Biochemist: The target is a bacterial acireductone dioxygenase: MATLTLLDRSTPPLTTAPDITAYLQGIGLDYQQWQPSQPLGDSATSDEVLAAYGAEIETLKAAGGYVTADVIDIQPDTPNLDAMLAKFDKEHWHDEDEVRFTLAGHGIFYINPTTSPVVKVDVAAGDLLVVPRGTLHWFELADDRRIRAIRLFQDPGGWTPHYTNSGTEQQY

The starting minibinder is: GKYRVFEKVLKLVRRYMFEEGHLEVNNYSSLKPLAEKFIEDYKDELSDKELEEVVMDVIARILFGN

A model of the two together, with the target as the first chain:
Amino acid sequence: MATLTLLDRSTPPLTTAPDITAYLQGIGLDYQQWQPSQPLGDSATSDEVLAAYGAEIETLKAAGGYVTADVIDIQPDTPNLDAMLAKFDKEHWHDEDEVRFTLAGHGIFYINPTTSPVVKVDVAAGDLLVVPRGTLHWFELADDRRIRAIRLFQDPGGWTPHYTNSGTEQQY
Amino acid sequence: GKYRVFEKVLKLVRRYMFEEGHLEVNNYSSLKPLAEKFIEDYKDELSDKELEEVVMDVIARILFGN
């Protein structure tokens, strides 16, 4: 279950799907919870994963112009993990929507809507997040340093980052 | 320079994955030798350190920024 925290505010985190959905929609982001059409084991292949979420994936493809999907699996023992993570823990935006569904582990999205507080979204298994093109954001792994996720792409070339070099991420 | 080689190798890796249908390589252990194979054509353009940096940048882009 995701958690949404407004940084620089003392308000309690949002911890229910309706509250998280409503807040994110107000700043232009889509949040959903998905369930697999059949149980998945820890050894499920990419094909088995994509099949289990096939209805949800096809709905997004039809609505958002996504053309392909993959499954990534990052483990704590991934070689050079810290060096690779450091390339994406700085504020950036893409020309493409970023769509991630977490099926295992955890991720932390930071969203800077510029007109309101930076939003921290902790995602876990079952959480879909759509970050629209042009949205300022950055990403970190949580303490378990593990994520397995489905990604959808509008362009088979992927998501091309454009770094703001604002230093905003360094405040948090 | 290094940026130009990065873009060319990234394009080759993405073509291999998506156009040639090899999505199974979407992990560090498979991507590293693939990127190393593609940088061989550019060994005369960059130092060994720069080539290693390009390989890591391509892997990171695929796994985290893709």

Where do they meet?

Structural biologist: Every structure and binding effect here is a model's prediction, with no assay behind it. The binder's third helix meets a hydrophobic target patch around Ile74, Met84 and Phe88. Its first helix lies by target Phe153 and Gly157, and the loop after that helix reaches target Asp70 and Val71. Each round edits the incumbent, the best design so far.

Biochemist: What does R14M+Y28E+L63F do?

Structural biologist: Predicted binding is far weaker. Originally, Arg14 hydrogen-bonds to the target's Gly157 backbone, Tyr28 rests against target Thr78, Pro79 and Met84, and Leu63 meets target Ile74. The variant cannot be placed reliably, and no single edit can be blamed.

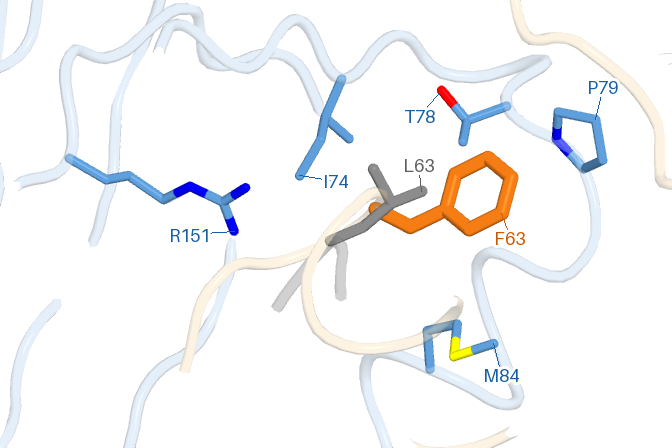
L63F is shown with the old side chain gray, the new one orange, and target residues including Ile74 and Met84 blue. Here and below, any dashes link polar atoms that lie close in one sampled model; the discussion ignores those that don't recur across predictions.

Biochemist: And F18I, in the first helix?

Structural biologist: It is predicted to be neutral. Isoleucine keeps target Pro156 but loses Thr68 and Phe153, apparently at little cost. The starting design stays.

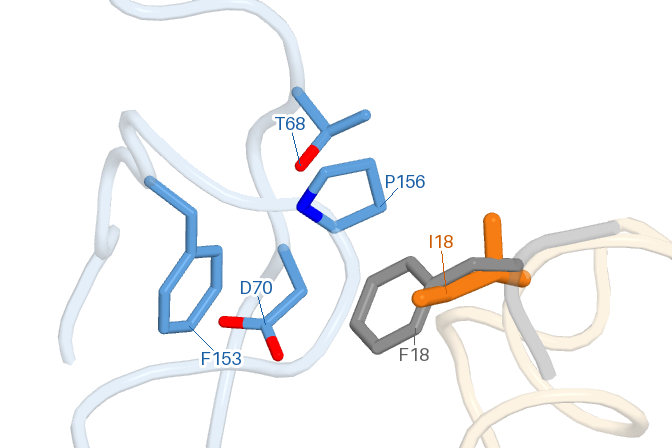
F18I is shown with target Thr68, Phe153 and Pro156.

Biochemist: What about M56E, in the third helix?

Structural biologist: It is predicted to be beneficial and becomes the incumbent. Methionine only leans on target Asn80, whereas glutamate hydrogen-bonds to it. A carboxylate probably suits that polar amide better.

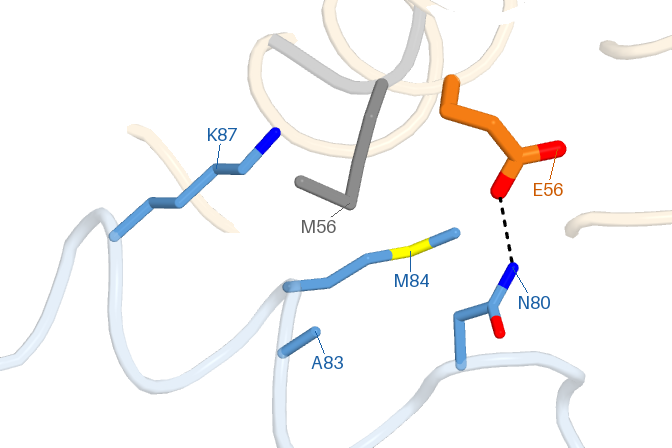
M56E is shown with target Asn80, Met84 and Lys87.

Biochemist: How does R14E+F18V+F64K fare?

Structural biologist: It comes out behind in the prediction. Binder positions 14 and 18 lose their steady contacts, and the binder sits differently. Phe64 nestles among target Ile74, Leu81, Met84, Leu85 and Phe88; lysine instead hydrogen-bonds to target Gly157 and Thr160. Leaving that hydrophobic patch plausibly contributes.

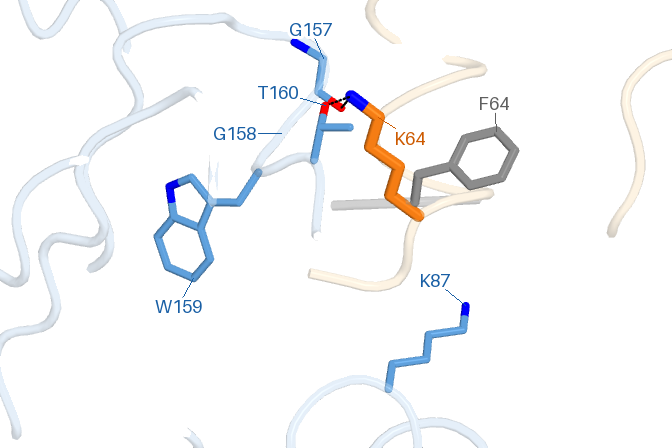
F64K is shown with target Gly157 and Thr160, the old binder laid onto the new pose.

Biochemist: And E24Q+L63W+G65V?

Structural biologist: That is predicted to be severely damaging. In the incumbent, Leu63 touches target Ile72, while loop residues Glu24 and Gly65 only graze the target. No dependable arrangement emerges afterwards; crowding by the larger side chains is one possibility.

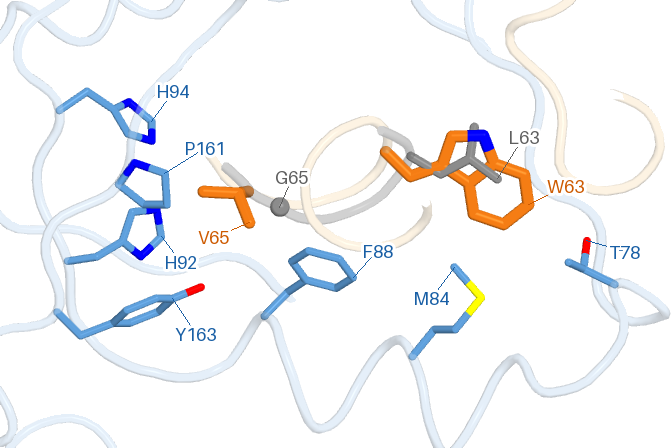
G65V and L63W are shown with target Met84, Phe88 and Pro161.

Biochemist: What does L23V do in the loop?

Structural biologist: It is predicted to be tolerated, without displacing the incumbent. Leucine just brushes target Ser46; valine sits against it and adds a backbone hydrogen bond. Binder His22 and Val25 lose contacts, perhaps cancelling the gain.

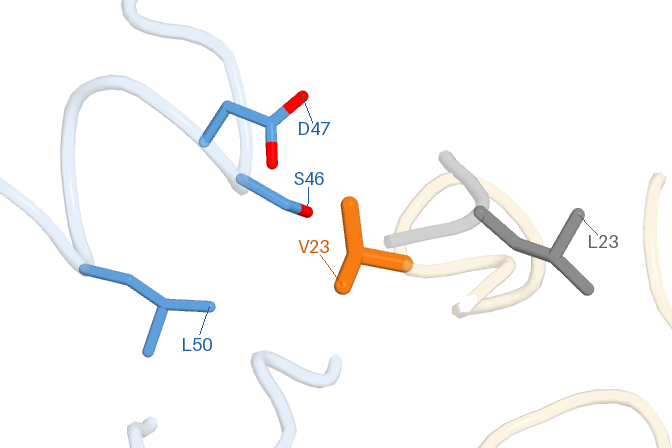
L23V is shown with target Ser46, Asp47 and Leu50.

Biochemist: And L23H?

Structural biologist: It too is predicted to be neutral and is not kept. Histidine makes that backbone bond, hydrogen-bonds to target Asp47 and touches target Leu50, but the same neighboring contacts disappear.

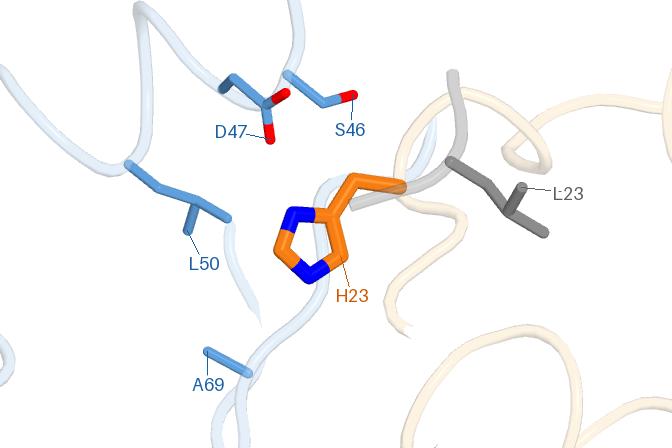
L23H is shown with target Ser46, Asp47 and Leu50.

Biochemist: What about L63Y?

Structural biologist: The modelled interaction gets much weaker. Leucine lies against target Ile72, whereas the tyrosine variant finds no convincing placement. This lone edit suggests that a bulky, polar-tipped ring fits poorly there.

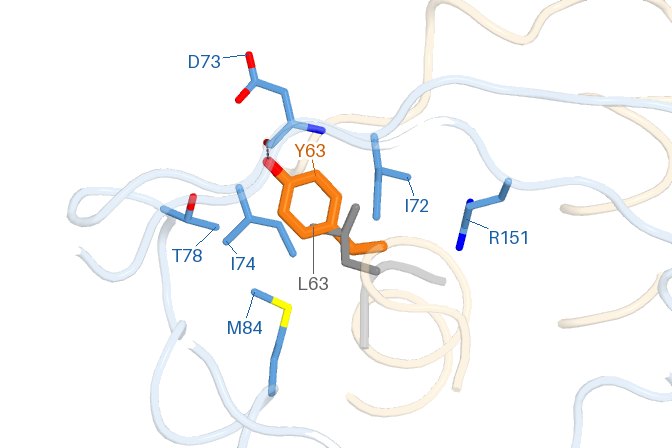
L63Y is shown with target Ile72, Ile74 and Met84.

Biochemist: How does M17R+L23H+N26D do?

Structural biologist: It comes out ahead in the prediction, and all three edits carry forward. Met17 hardly reaches target Asp70, but arginine forms a salt bridge with it, despite the like charge of target Arg151 nearby. His23 repeats its earlier contacts. Asp26 trades bonds to target Asp70 and Val71 for one to target Ser46, keeping the backbone pairing with Asp73. Since L23H alone is neutral, the gain probably needs at least one of the others.

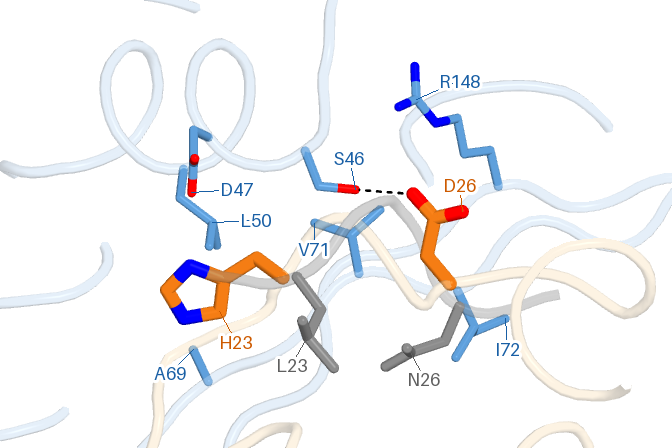
N26D and L23H are shown with target Ser46, Asp47 and Val71.

Biochemist: And L12E+L51R+G65A?

Structural biologist: Predicted binding is weaker. Ala65 settles against target Phe88, which glycine only skims, while the binder's loop loses its His23 contact with target Leu50 and its Asp26 bond to target Ser46. Binder positions 12 and 51 have no steady target contact before or after, so the cause is unclear.

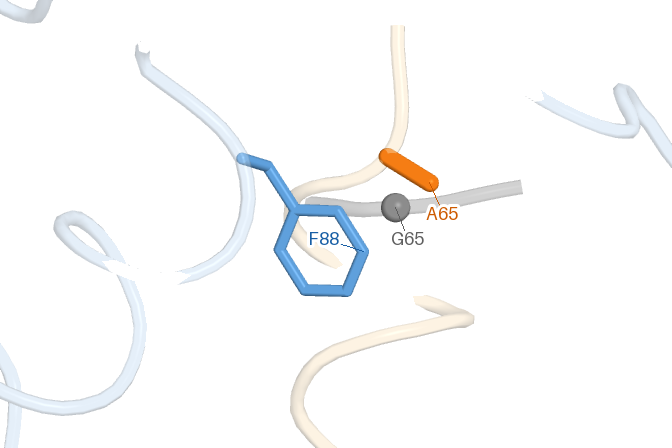
G65A is shown with target Phe88.

Biochemist: What does F18Y do?

Structural biologist: It is predicted to be neutral, so Phe18 stays. The ring still covers target Thr68, Asp70 and Phe153, gaining a hydrogen bond to Asp70 but losing Pro156, seemingly an even trade.

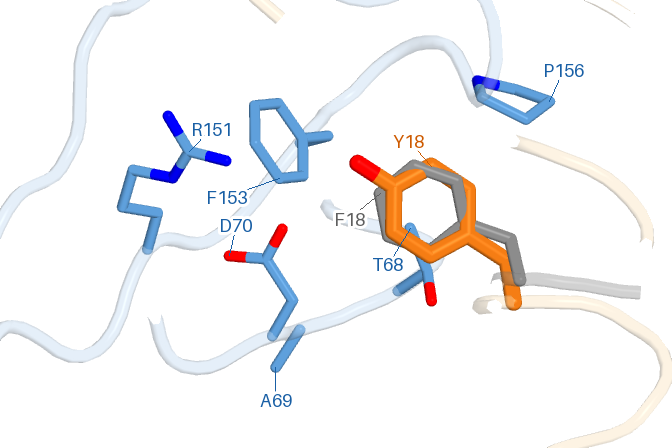
F18Y is shown with target Thr68, Asp70 and Phe153.

Biochemist: And K32R+L51R+G65A?

Structural biologist: This round is predicted to be deleterious. Ala65 again meets target Phe88, and the loop again loses those contacts with target Leu50 and Ser46. Neither new arginine engages the target steadily, so the contacts single out no edit.

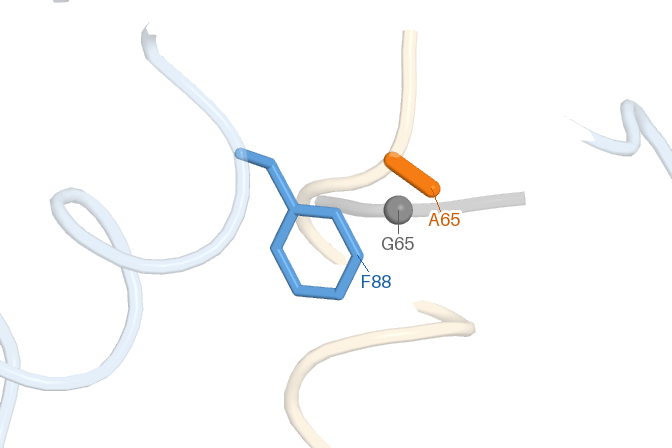
G65A is shown beside target Phe88.

Biochemist: What about F18M?

Structural biologist: It comes out behind in the prediction. Of the ring's target partners, Thr68, Asp70, Phe153 and Pro156, methionine retains only Thr68. A flexible chain may cover this surface poorly, although isoleucine's tolerance in the starting design suggests a ring is not always needed.

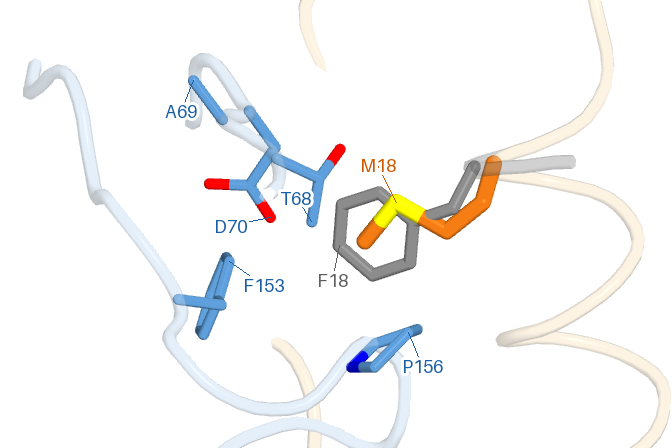
F18M is shown with target Thr68, Asp70 and Phe153.

Biochemist: How does L12E+D41E+G65A fare?

Structural biologist: It is predicted to be advantageous and becomes the incumbent. Ala65 now touches target Phe88 and Trp159 and pairs backbones with Trp159. Binder Arg61 and Asn66 gain bonds to the same target loop, while neither new glutamate makes steady contact. Both losing rounds with G65A contain L51R, which casts suspicion on that edit, but nothing isolates it or D41E.

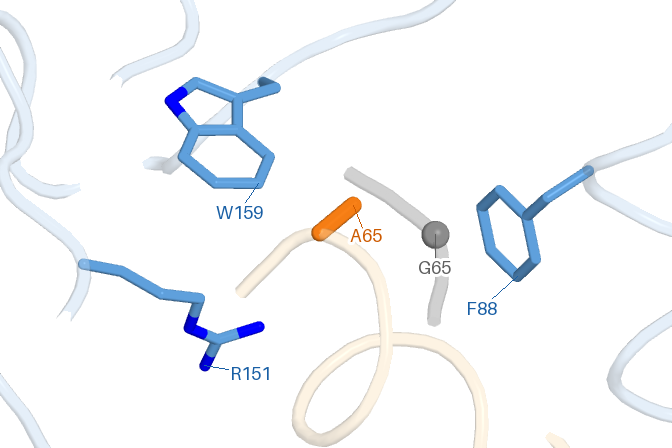
G65A is shown with target Phe88, Arg151 and Trp159.

Biochemist: And D26N+A65G+N66S?

Structural biologist: The modelled interaction gets weaker. Binder position 26 keeps its bonds, but Gly65 loses the pairing with target Trp159, and Ser66 gives up asparagine's hold on target Phe153, Pro156 and Gly158. A looser tail is the likelier explanation.

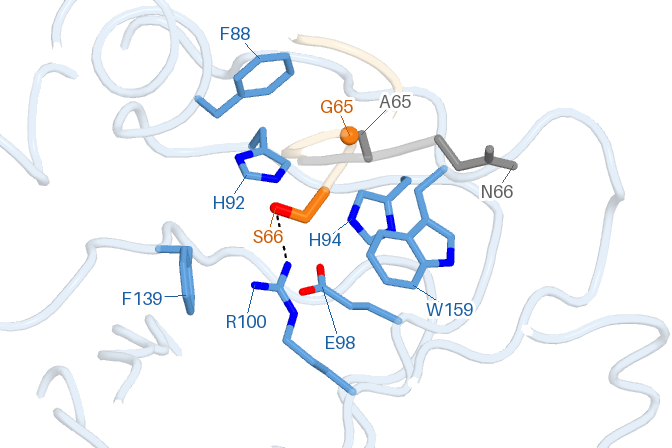
N66S and A65G are shown with target Phe88 and Trp159, the old binder laid onto the new pose.

Biochemist: What does A60I+L63W+A65R do?

Structural biologist: It is predicted to be strongly deleterious. Each larger side chain reaches further across the target: Ile60 adds Phe88, Trp63 adds Ile72 and Thr78, and Arg65 adds His92 and Pro161 but leaves Phe88. Binder Tyr28 and Arg61 lose contacts. That hardly explains so large a drop, though an aromatic at binder position 63 again accompanies one.

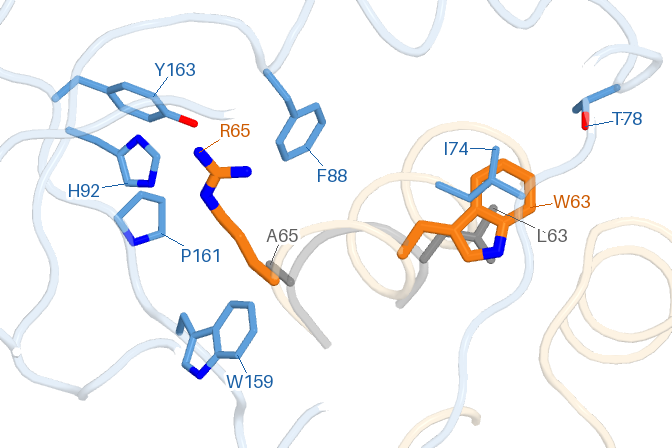
A65R and L63W are shown with target Ile74, His92 and Trp159.

Biochemist: And F18T+D26M+A60Y?

Structural biologist: It falls far behind in the prediction. Thr18 loses the ring's contacts, Met26 loses the bond to target Ser46, and Tyr60 spreads beyond target Met84 to Thr78, Leu81 and Phe88. The binder shifts, possibly to accommodate tyrosine, but the effects cannot be separated.

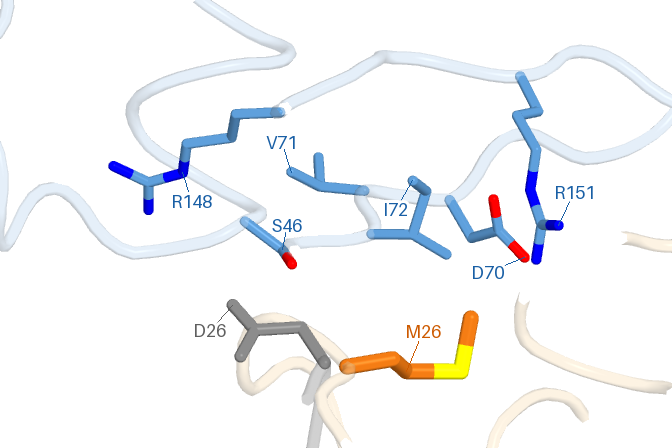
D26M is shown with target Ser46, Asp70 and Ile72.

Biochemist: Which design is best overall?

Structural biologist: The one carrying L12E+M17R+L23H+N26D+D41E+M56E+G65A, with a confidently modelled interface and predicted binding far stronger than at the start: GKYRVFEKVLKEVRRYRFEEGHHEVDNYSSLKPLAEKFIEEYKDELSDKELEEVVEDVIARILFAN

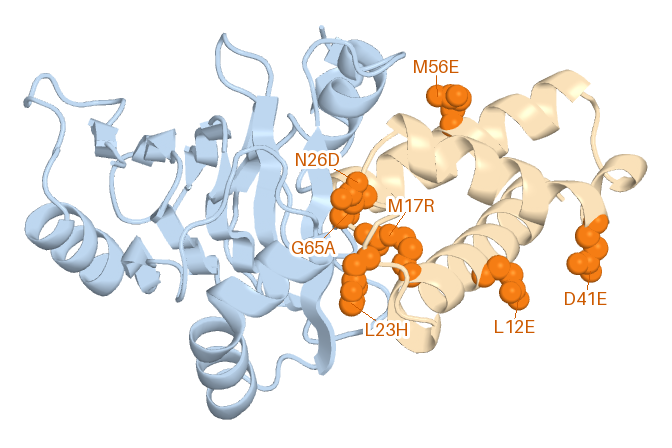
The final complex is shown with the target pale blue, the binder pale orange and the changed side chains as orange spheres.

Biochemist: So what does this target want from a binder?

Structural biologist: The predictions favor a hydrophobic third-helix face, with Ile59, a small Ala60, Leu63 and Phe64 against the target's Ile74, Met84 and Phe88 patch. Around it they favor matched polar groups: Glu56 for target Asn80, the only gain isolated to one edit, and, as a set, Arg17, His23 and Asp26 for target Asp70, Asp47 and Ser46. Phenylalanine or tyrosine suits binder position 18, and an Ala65–Asn66 tail holds the target loop around Trp159.

They disfavor aromatics at binder position 63, most directly tyrosine, and methionine at 18. On evidence from combined edits only, they also discourage bulk at 60, lysine at 64, arginine at 51 and replacing Arg14.